User: The target is a transcriptional regulator of the HxlR family, from Bacteroidota. What does its binding site offer this 64-residue minibinder?

Target: MVEGNKIFYGKKACACAVSLDILGDRWTLIIIRDIFRGKNRFSQFLNESREGIASNIVVDRLKKLTSLDIINFRRKESDKKIKEYYLTDKGIDLYPIIYELQKWSIKHVEFEFTENTKKHNELTNELTAETFIEQFLDKYKKFRVEEFGL

Starting binder: PANRNEVGGLSDEDEDLIMDALYDNFDKSPPDLAAGVLKEMKKVGVSENITTEVLRLFFILLAQ

Here is the predicted structure of the unmutated complex.
Amino acid sequence: MVEGNKIFYGKKACACAVSLDILGDRWTLIIIRDIFRGKNRFSQFLNESREGIASNIVVDRLKKLTSLDIINFRRKESDKKIKEYYLTDKGIDLYPIIYELQKWSIKHVEFEFTENTKKHNELTNELTAETFIEQFLDKYKKFRVEEFGL
Amino acid sequence: PANRNEVGGLSDEDEDLIMDALYDNFDKSPPDLAAGVLKEMKKVGVSENITTEVLRLFFILLAQ
């Protein structure tokens, strides 16, 4: 039950384990990352997925995240059947986790960078984590006000 | 690679409509889910062949 902006977990647990029960699959944080990057519709999550997310997973994760008030949606004004997703304040608070995932892999793993990873790496060499995260979140919050009035 | 993108001819708008219908019918049993999605897609004029292909892929992946 979500009340007062909290998810009810219902038992004694380590906070890390509680978070992993919600976030600890491959796709949940990837969808959140994609919403931060401006994706807000099913076709964008599917067709622009570099990781090759399957349609059943997109549907399942969007329903889970919506039920937990991490994301929400409005129906597109021109076509009331189509949902457009955005991050709630609870969802926005997850960005530092995404930031640290990128930082860890850039530091410790050899892989070919996407353009987004190159940009992230360049900016994080110039800015503290706190400043980068603040600027990124201010940008998303402005986008959300402009697109959704929130 | 065998994923959702192998279904050709689907516009982004048609895909959004089909996937939104899958979202709204997700908790139904598979026959009722399929019937609900097909019914919604027929109303808006999305090709029955394309809708059936998306449903087939969705169920194959769901079974994994």
């Amino acid at each position: 039950m979500v009340e007062g902006n909290k998810i009810f977990y219902g038992k004694k647990a380590c906070a890390c384990a509680v978070s992993l029960d919600i976030l600890g699959d491959r796709w949940t944080l990837i969808i959140i990352r994609d919403i931060f990057r401006g994706k807000n519709r099913f076709s964008q999550f599917l067709n622009e997925s570099r990781e090759g997310i399957a349609s059943n997973i997109v549907v399942d994760r969007l329903k889970k995240l919506t039920s937990l008030d991490i994301i929400n949606f409005r129906r597109k004004e021109s076509d009331k059947k189509i949902k457009e997703y955005y991050l709630t304040d609870k969802g926005i608070d997850l960005y530092p986790i995404i930031y640290e995932l990128q930082k860890w892999s850039i530091k410790h793993v050899e892989f070919e960078f996407t353009e987004n990873t190159k940009k992230h790496n360049e900016l994080t060499n110039e800015l503290t984590a706190e400043t980068f995260i603040e600027q990124f979140l201010d940008k998303y919050k402005k986008f959300r006000v402009e697109e959704f009035g929130l | 690679p065998a994923n959702r993108n192998e279904v050709g001819g689907l516009s982004d708008e048609d895909e959004d409509l089909i996937m939104d219908a899958l979202y709204d019918n997700f908790d139904k049993s598979p026959p009722d889910l399929a019937a609900g999605v097909l019914k919604e897609m027929k109303k808006v004029g999305v090709s029955e062949n394309i809708t059936t292909e998306v449903l087939r892929l969705f169920f194959i992946l769901l079974a994994q």

Advisor: The target's site combines nonpolar helix residues, including Phe42, Leu46 and Val59, with polar Ser43, Ser55 and Asn56 and basic Arg41, Lys63, Lys81 and Lys83. The binder covers it mainly with helix 1, the following loop and helix 3. Every structure and verdict on binding here comes from prediction, not measurement.

Each design is compared with the parent sequence, meaning the best one so far, and all swaps are in the binder.

User: What happens with D12Q, D27W and F58L together?

Advisor: Predicted affinity is much lower. In the parent sequence, Asp12 in helix 1 rests against target Ser43 and hydrogen-bonds to Asn47, loop residue Asp27 grazes target Lys63, and Phe58 in helix 3 covers target Ser55, Asn56 and Val59. The variant has no reliable bound arrangement, and this design alone cannot apportion the blame. The starting sequence stays.

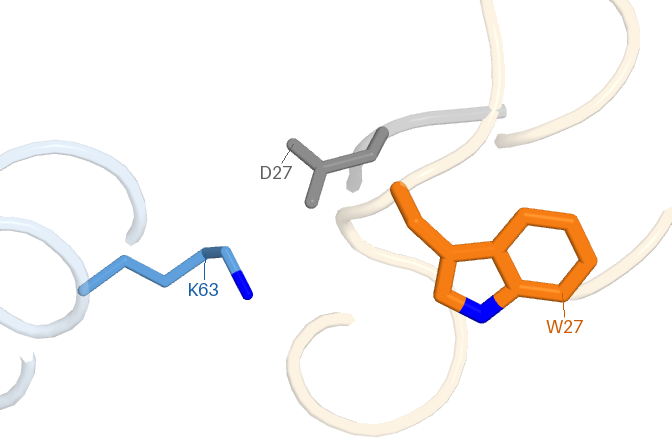
D27W near target Lys63, with the variant overlaid on the parent's pose, the old side chain in gray, the new one in orange and the target in blue. Only one of the repeated predictions is pictured each time, with dashes for its possible hydrogen bonds; the description keeps to bonds found in a majority of the models.

User: And F58L by itself?

Advisor: Predicted affinity is lower, so Phe58 stays. With leucine, the binder cannot be placed confidently on the target. Leucine is still hydrophobic, but it probably cannot replace the broad ring lying across target Ser55, Asn56 and Val59. The drop is smaller than with the triple swap, suggesting that D12Q, D27W or both add to the harm there.

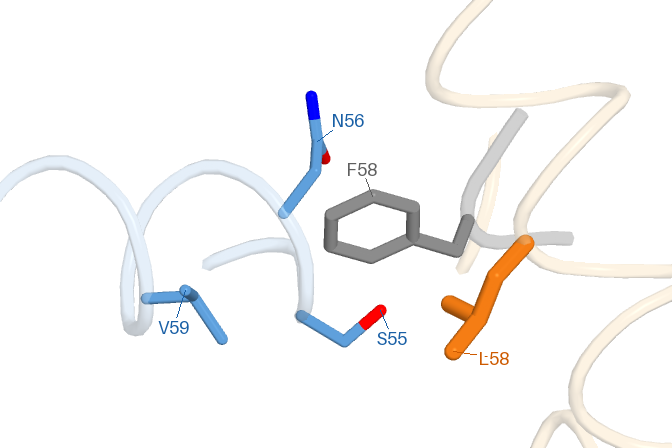
F58L beside target Ser55, Asn56 and Val59.

User: What does E40A do?

Advisor: It lowers predicted affinity and is not kept. Binder Glu40, in helix 2, only brushes target Lys81, yet the alanine variant has no dependable pose. So slight a contact does not explain the result, though losing a negative charge near a basic surface might contribute.

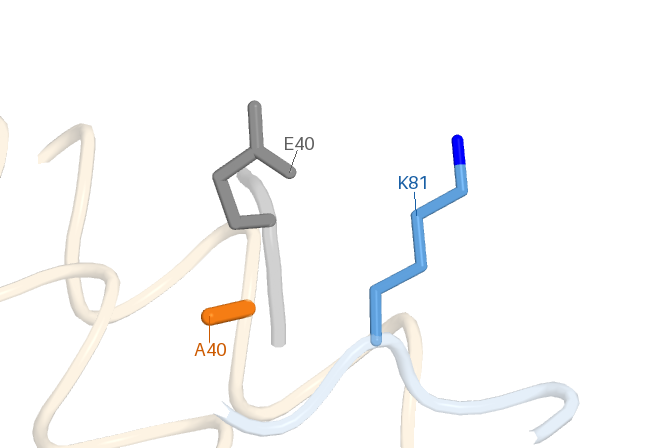
E40A with target Lys81.

User: How does L62M fare?

Advisor: Predicted affinity is much higher. Near the end of binder helix 3, both leucine and methionine lie against target Asn56. Elsewhere, binder Leu17 shifts from target Lys81 to Lys80, and binder Asp20 adds packing and a backbone hydrogen bond with target Lys83. Binder Glu13 is no longer close to the like-charged target Asp79, while binder Asp16 loses its packing against target Ser43.

Flexible, unbranched methionine may let the whole binder settle more comfortably, although the local contact does not explain so large a gain. This becomes the parent sequence.

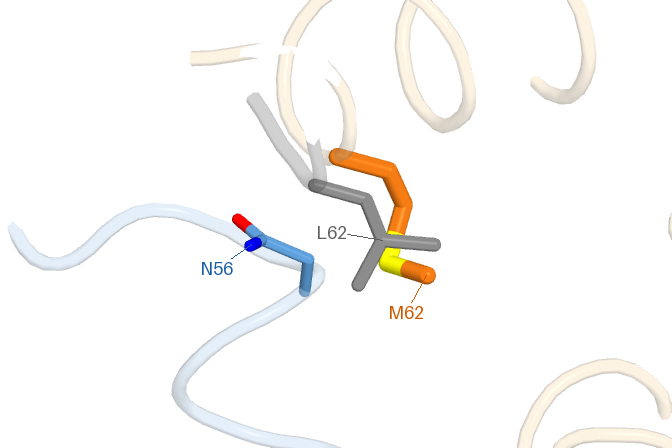
L62M next to target Asn56.

User: What about R4F?

Advisor: This design has higher predicted affinity. In the binder's N-terminal loop, Arg4 leans on target Asn47, whereas Phe4 meets target Leu46 and Ser55. The neighboring residues also engage: binder Pro1 and Asn3 touch target Ala54, and Asn3 hydrogen-bonds to the backbone of target Ile53. An aromatic ring suits a leucine surface and plausibly anchors the loop. Phe4 is carried forward with Met62.

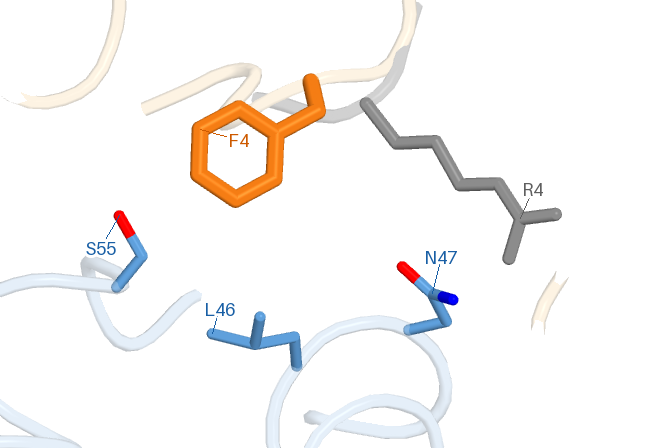
R4F among target Leu46, Asn47 and Ser55.

User: What comes of combining E15L, D20Q and L61D?

Advisor: Together they give higher predicted affinity. In helix 1, Leu15 gives up the glutamate's hydrogen bond to target Asn47, keeps contact with Ser43 and reaches the nonpolar Leu46. Binder Asp20 engages only target Lys83, while the longer Gln20 fits against target Phe42, Ile82 and Lys83 and hydrogen-bonds to the backbones of Lys81 and Lys83.

In helix 3, Asp61 retains the leucine's contact with target Ala54 and adds hydrogen bonds to the backbone and side chain of Ser55. Binder Asn3 meanwhile loses its contacts with target Ile53, Ala54 and Ser55. Each swap could contribute, but this comparison does not separate them. All three enter the parent sequence.

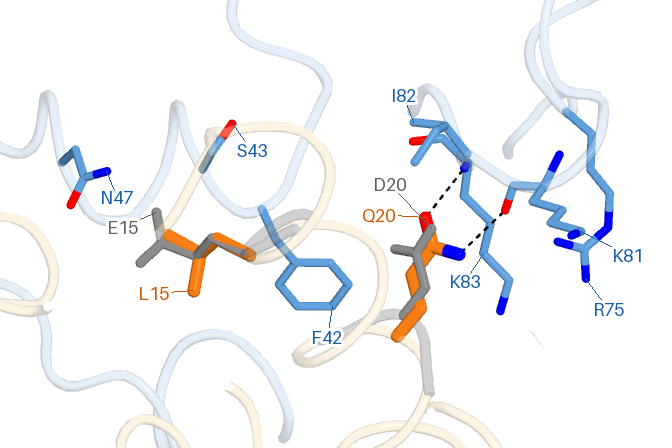
D20Q and E15L with target Phe42, Ser43, Asn47, Arg75, Lys81, Ile82 and Lys83.

User: How about D16L?

Advisor: Predicted affinity falls sharply. Asp16, in binder helix 1, forms a salt bridge with target Arg41 and hydrogen-bonds to the Ser43 side chain and the backbones of Phe42 and Ser43. A carboxylate is well suited to accepting bonds from backbone amides at the start of a helix. Leucine offers neither charge nor acceptors, which is probably why no convincing pose emerges. Asp16 is retained.

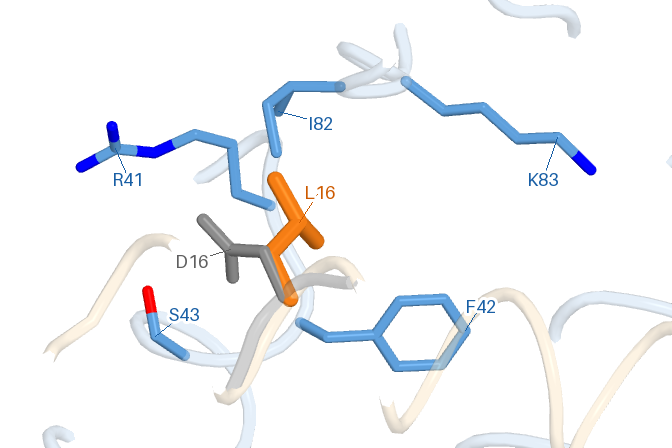
D16L overlaid on the parent's pose, with target Arg41, Phe42, Ser43, Ile82 and Lys83.

User: What is the effect of N5S?

Advisor: Predicted affinity is about the same. Asparagine and serine at this binder loop position both just skim target Asn47, so exchanging one small polar group for another seems to matter little. The parent sequence keeps Asn5.

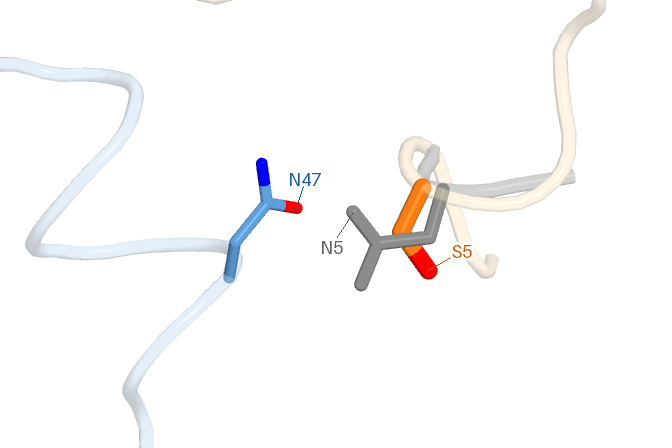
N5S near target Asn47.

User: And D12V, L15M and Q20M as a set?

Advisor: The set has far lower predicted affinity and is dropped. All three positions lie in binder helix 1, where Asp12 touches target Ser43, Leu15 touches target Ser43 and Leu46, and Gln20 bonds to the backbones of target Lys81 and Lys83. The variant's placement is too uncertain to describe new contacts. Methionine cannot reproduce the glutamine's amide hydrogen bonds, and valine is less favorable in helices, but no single swap is isolated as the cause.

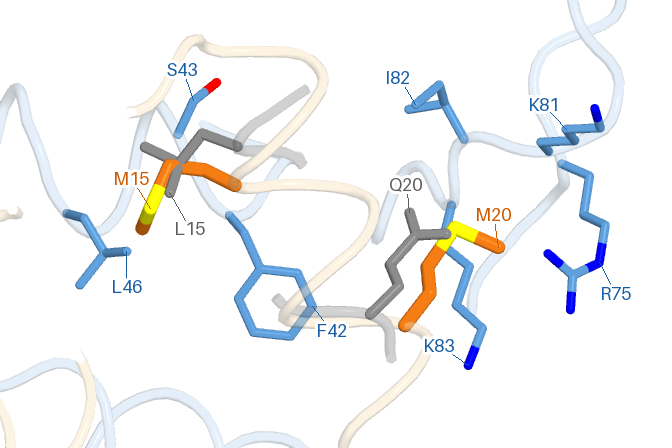
Q20M and L15M overlaid on the parent's pose, with target Phe42, Ser43, Leu46, Arg75, Lys81, Ile82 and Lys83.

User: What does D27N give?

Advisor: There is essentially no change in predicted affinity. Asp27, in the loop after binder helix 1, makes only glancing contact with target Lys63, and asparagine has no persistent partner. Binder Tyr23 gains a backbone hydrogen bond to that lysine. The charge at position 27 appears dispensable, and the parent sequence stands.

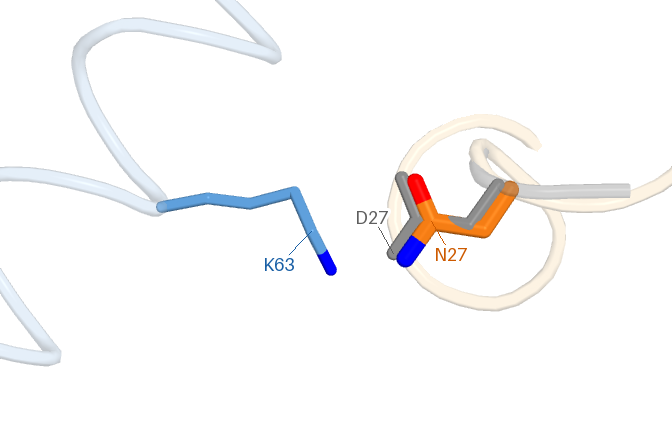
D27N with target Lys63.

User: And D27E, at the same position?

Advisor: Predicted affinity again holds level. The longer glutamate reaches target Lys63 to form a salt bridge, and the backbone bond from binder Tyr23 appears here too. An ion pair at the rim may barely repay the cost of shedding water and restraining flexible side chains. Asp27 stays.

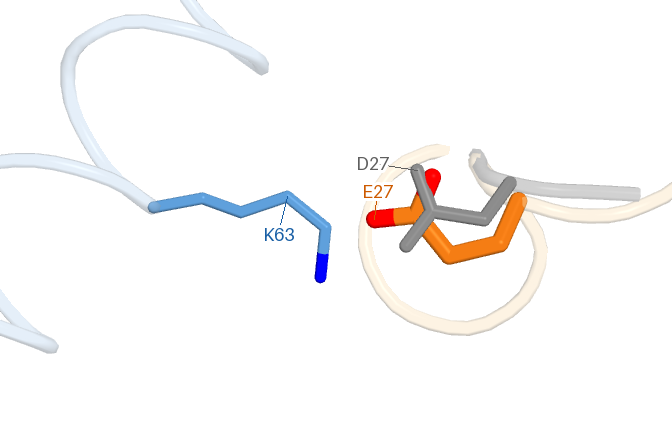
D27E with target Lys63.

User: How does V44E compare?

Advisor: It roughly matches the parent sequence in predicted affinity. Val44, in binder helix 2, sits against target Lys81, and glutamate preserves that contact while adding a salt bridge. Water presumably competes well for both charges, leaving little net benefit. The swap is not adopted.

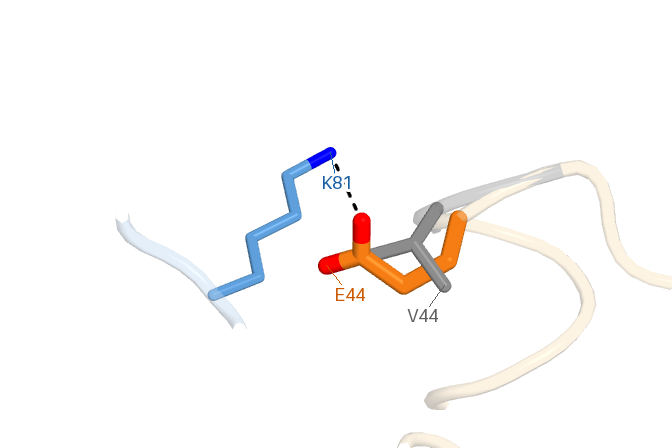
V44E beside target Lys81.

User: What happens when E13K reverses a charge?

Advisor: Predicted affinity hardly moves. Glu13, in binder helix 1, lies near the negative target Asp79. Lysine turns that into a salt bridge but approaches the positive target Lys81, and binder Gln20 loses contact with target Ile82. The gains and losses may cancel, and Glu13 remains.

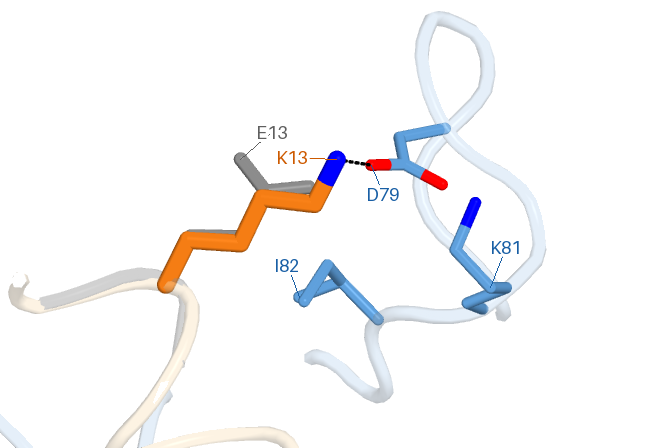
E13K with target Asp79, Lys81 and Ile82.

User: What about D24A?

Advisor: The design shows no appreciable shift in predicted affinity. Asp24, in binder helix 1, forms a salt bridge with target Lys83, while alanine makes no lasting target contact. This ion pair apparently contributes little, in keeping with those added at binder positions 27 and 44. The parent sequence is unchanged.

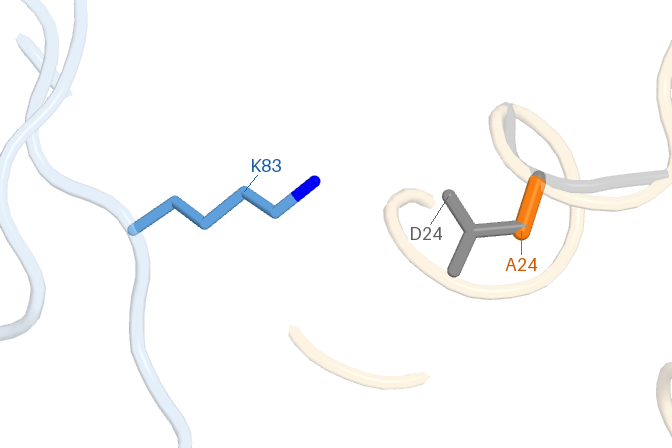
D24A next to target Lys83.

User: How do D16R, F58Y and D61L do together?

Advisor: Predicted affinity is far lower, and no trustworthy pose is found. Arginine replaces the binder aspartate that pairs with target Arg41, potentially turning attraction into repulsion. Tyrosine adds a hydroxyl to the ring over target Ser55, Asn56 and Val59, and leucine cannot make binder Asp61's hydrogen bonds to target Ser55. Any of these could hurt, and none is kept.

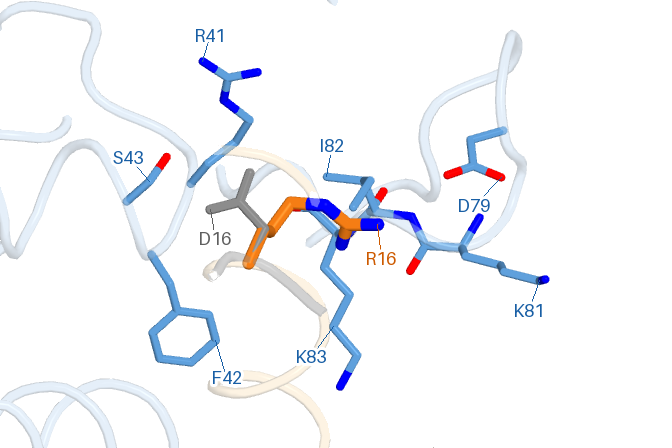
D16R overlaid on the parent's pose, with target Arg41, Phe42, Ser43, Asp79, Lys81, Ile82 and Lys83.

User: And D61L alone?

Advisor: That swap is enough to make predicted affinity much lower. Leucine still touches target Ala54, but the hydrogen bonds to Ser55 disappear. Binder Pro1 also leaves target Gly52 and Ala54, and binder Gln20 leaves target Phe42, although binder Asp12 gains a hydrogen bond to target Asn47.

Because this undoes just one part of the E15L, D20Q and L61D combination, it shows that Asp61 matters in this background, probably by fastening helix 3 to target Ser55. Asp61 stays.

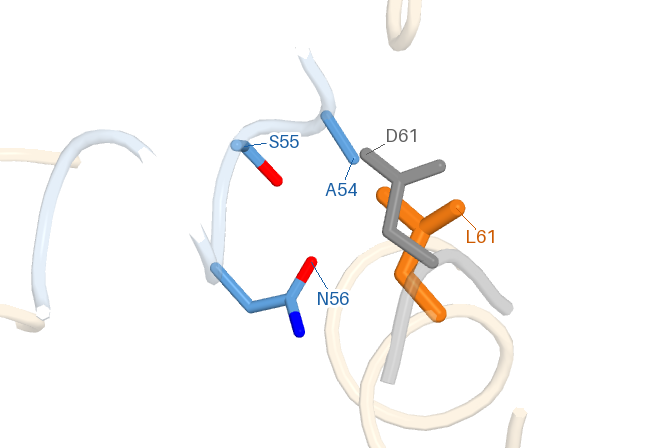
D61L with target Ala54, Ser55 and Asn56.

User: Which design is best overall?

Advisor: The one carrying R4F, E15L, D20Q, L61D and L62M, which has a confidently modelled interface and much higher predicted affinity than the start.

Its sequence: PANFNEVGGLSDEDLDLIMQALYDNFDKSPPDLAAGVLKEMKKVGVSENITTEVLRLFFIDMAQ

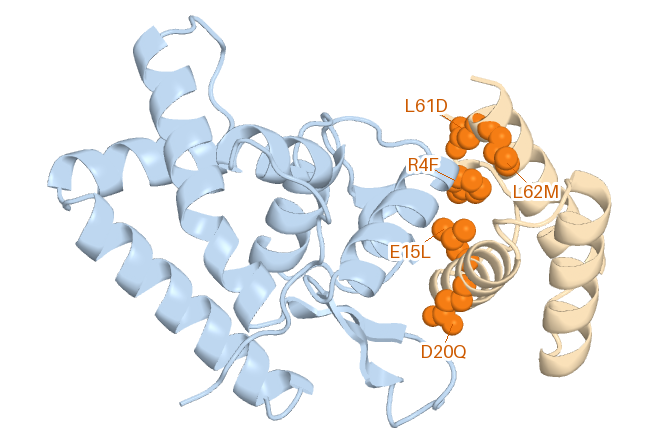
The whole final complex, with the target in pale blue, the binder in pale orange and side chains that differ from the start as orange spheres.

User: So what does this target want from a binder?

Advisor: The predictions favor short acidic side chains that bond to the target's backbone: binder Asp16 at target Phe42 and Ser43, with a salt bridge to Arg41, and binder Asp61 at target Ser55. They also favor binder Phe4 against target Leu46, binder Phe58 across target Ser55, Asn56 and Val59, and binder Met62 against target Asn56.

Binder Leu15 and Gln20 fit the same pattern of nonpolar packing and backbone bonding, though neither is tested alone. Binder Met19, Tyr23 and Phe26 cover the surface around target Phe42 and Val59, but are never varied.

The predictions argue against leucine at binder positions 16, 58 and 61, and against alanine at 40. Adding or removing salt bridges at binder positions 13, 24, 27 and 44 makes little computed difference, so charge pairing there appears to matter less than well-placed hydrogen bonds and close packing.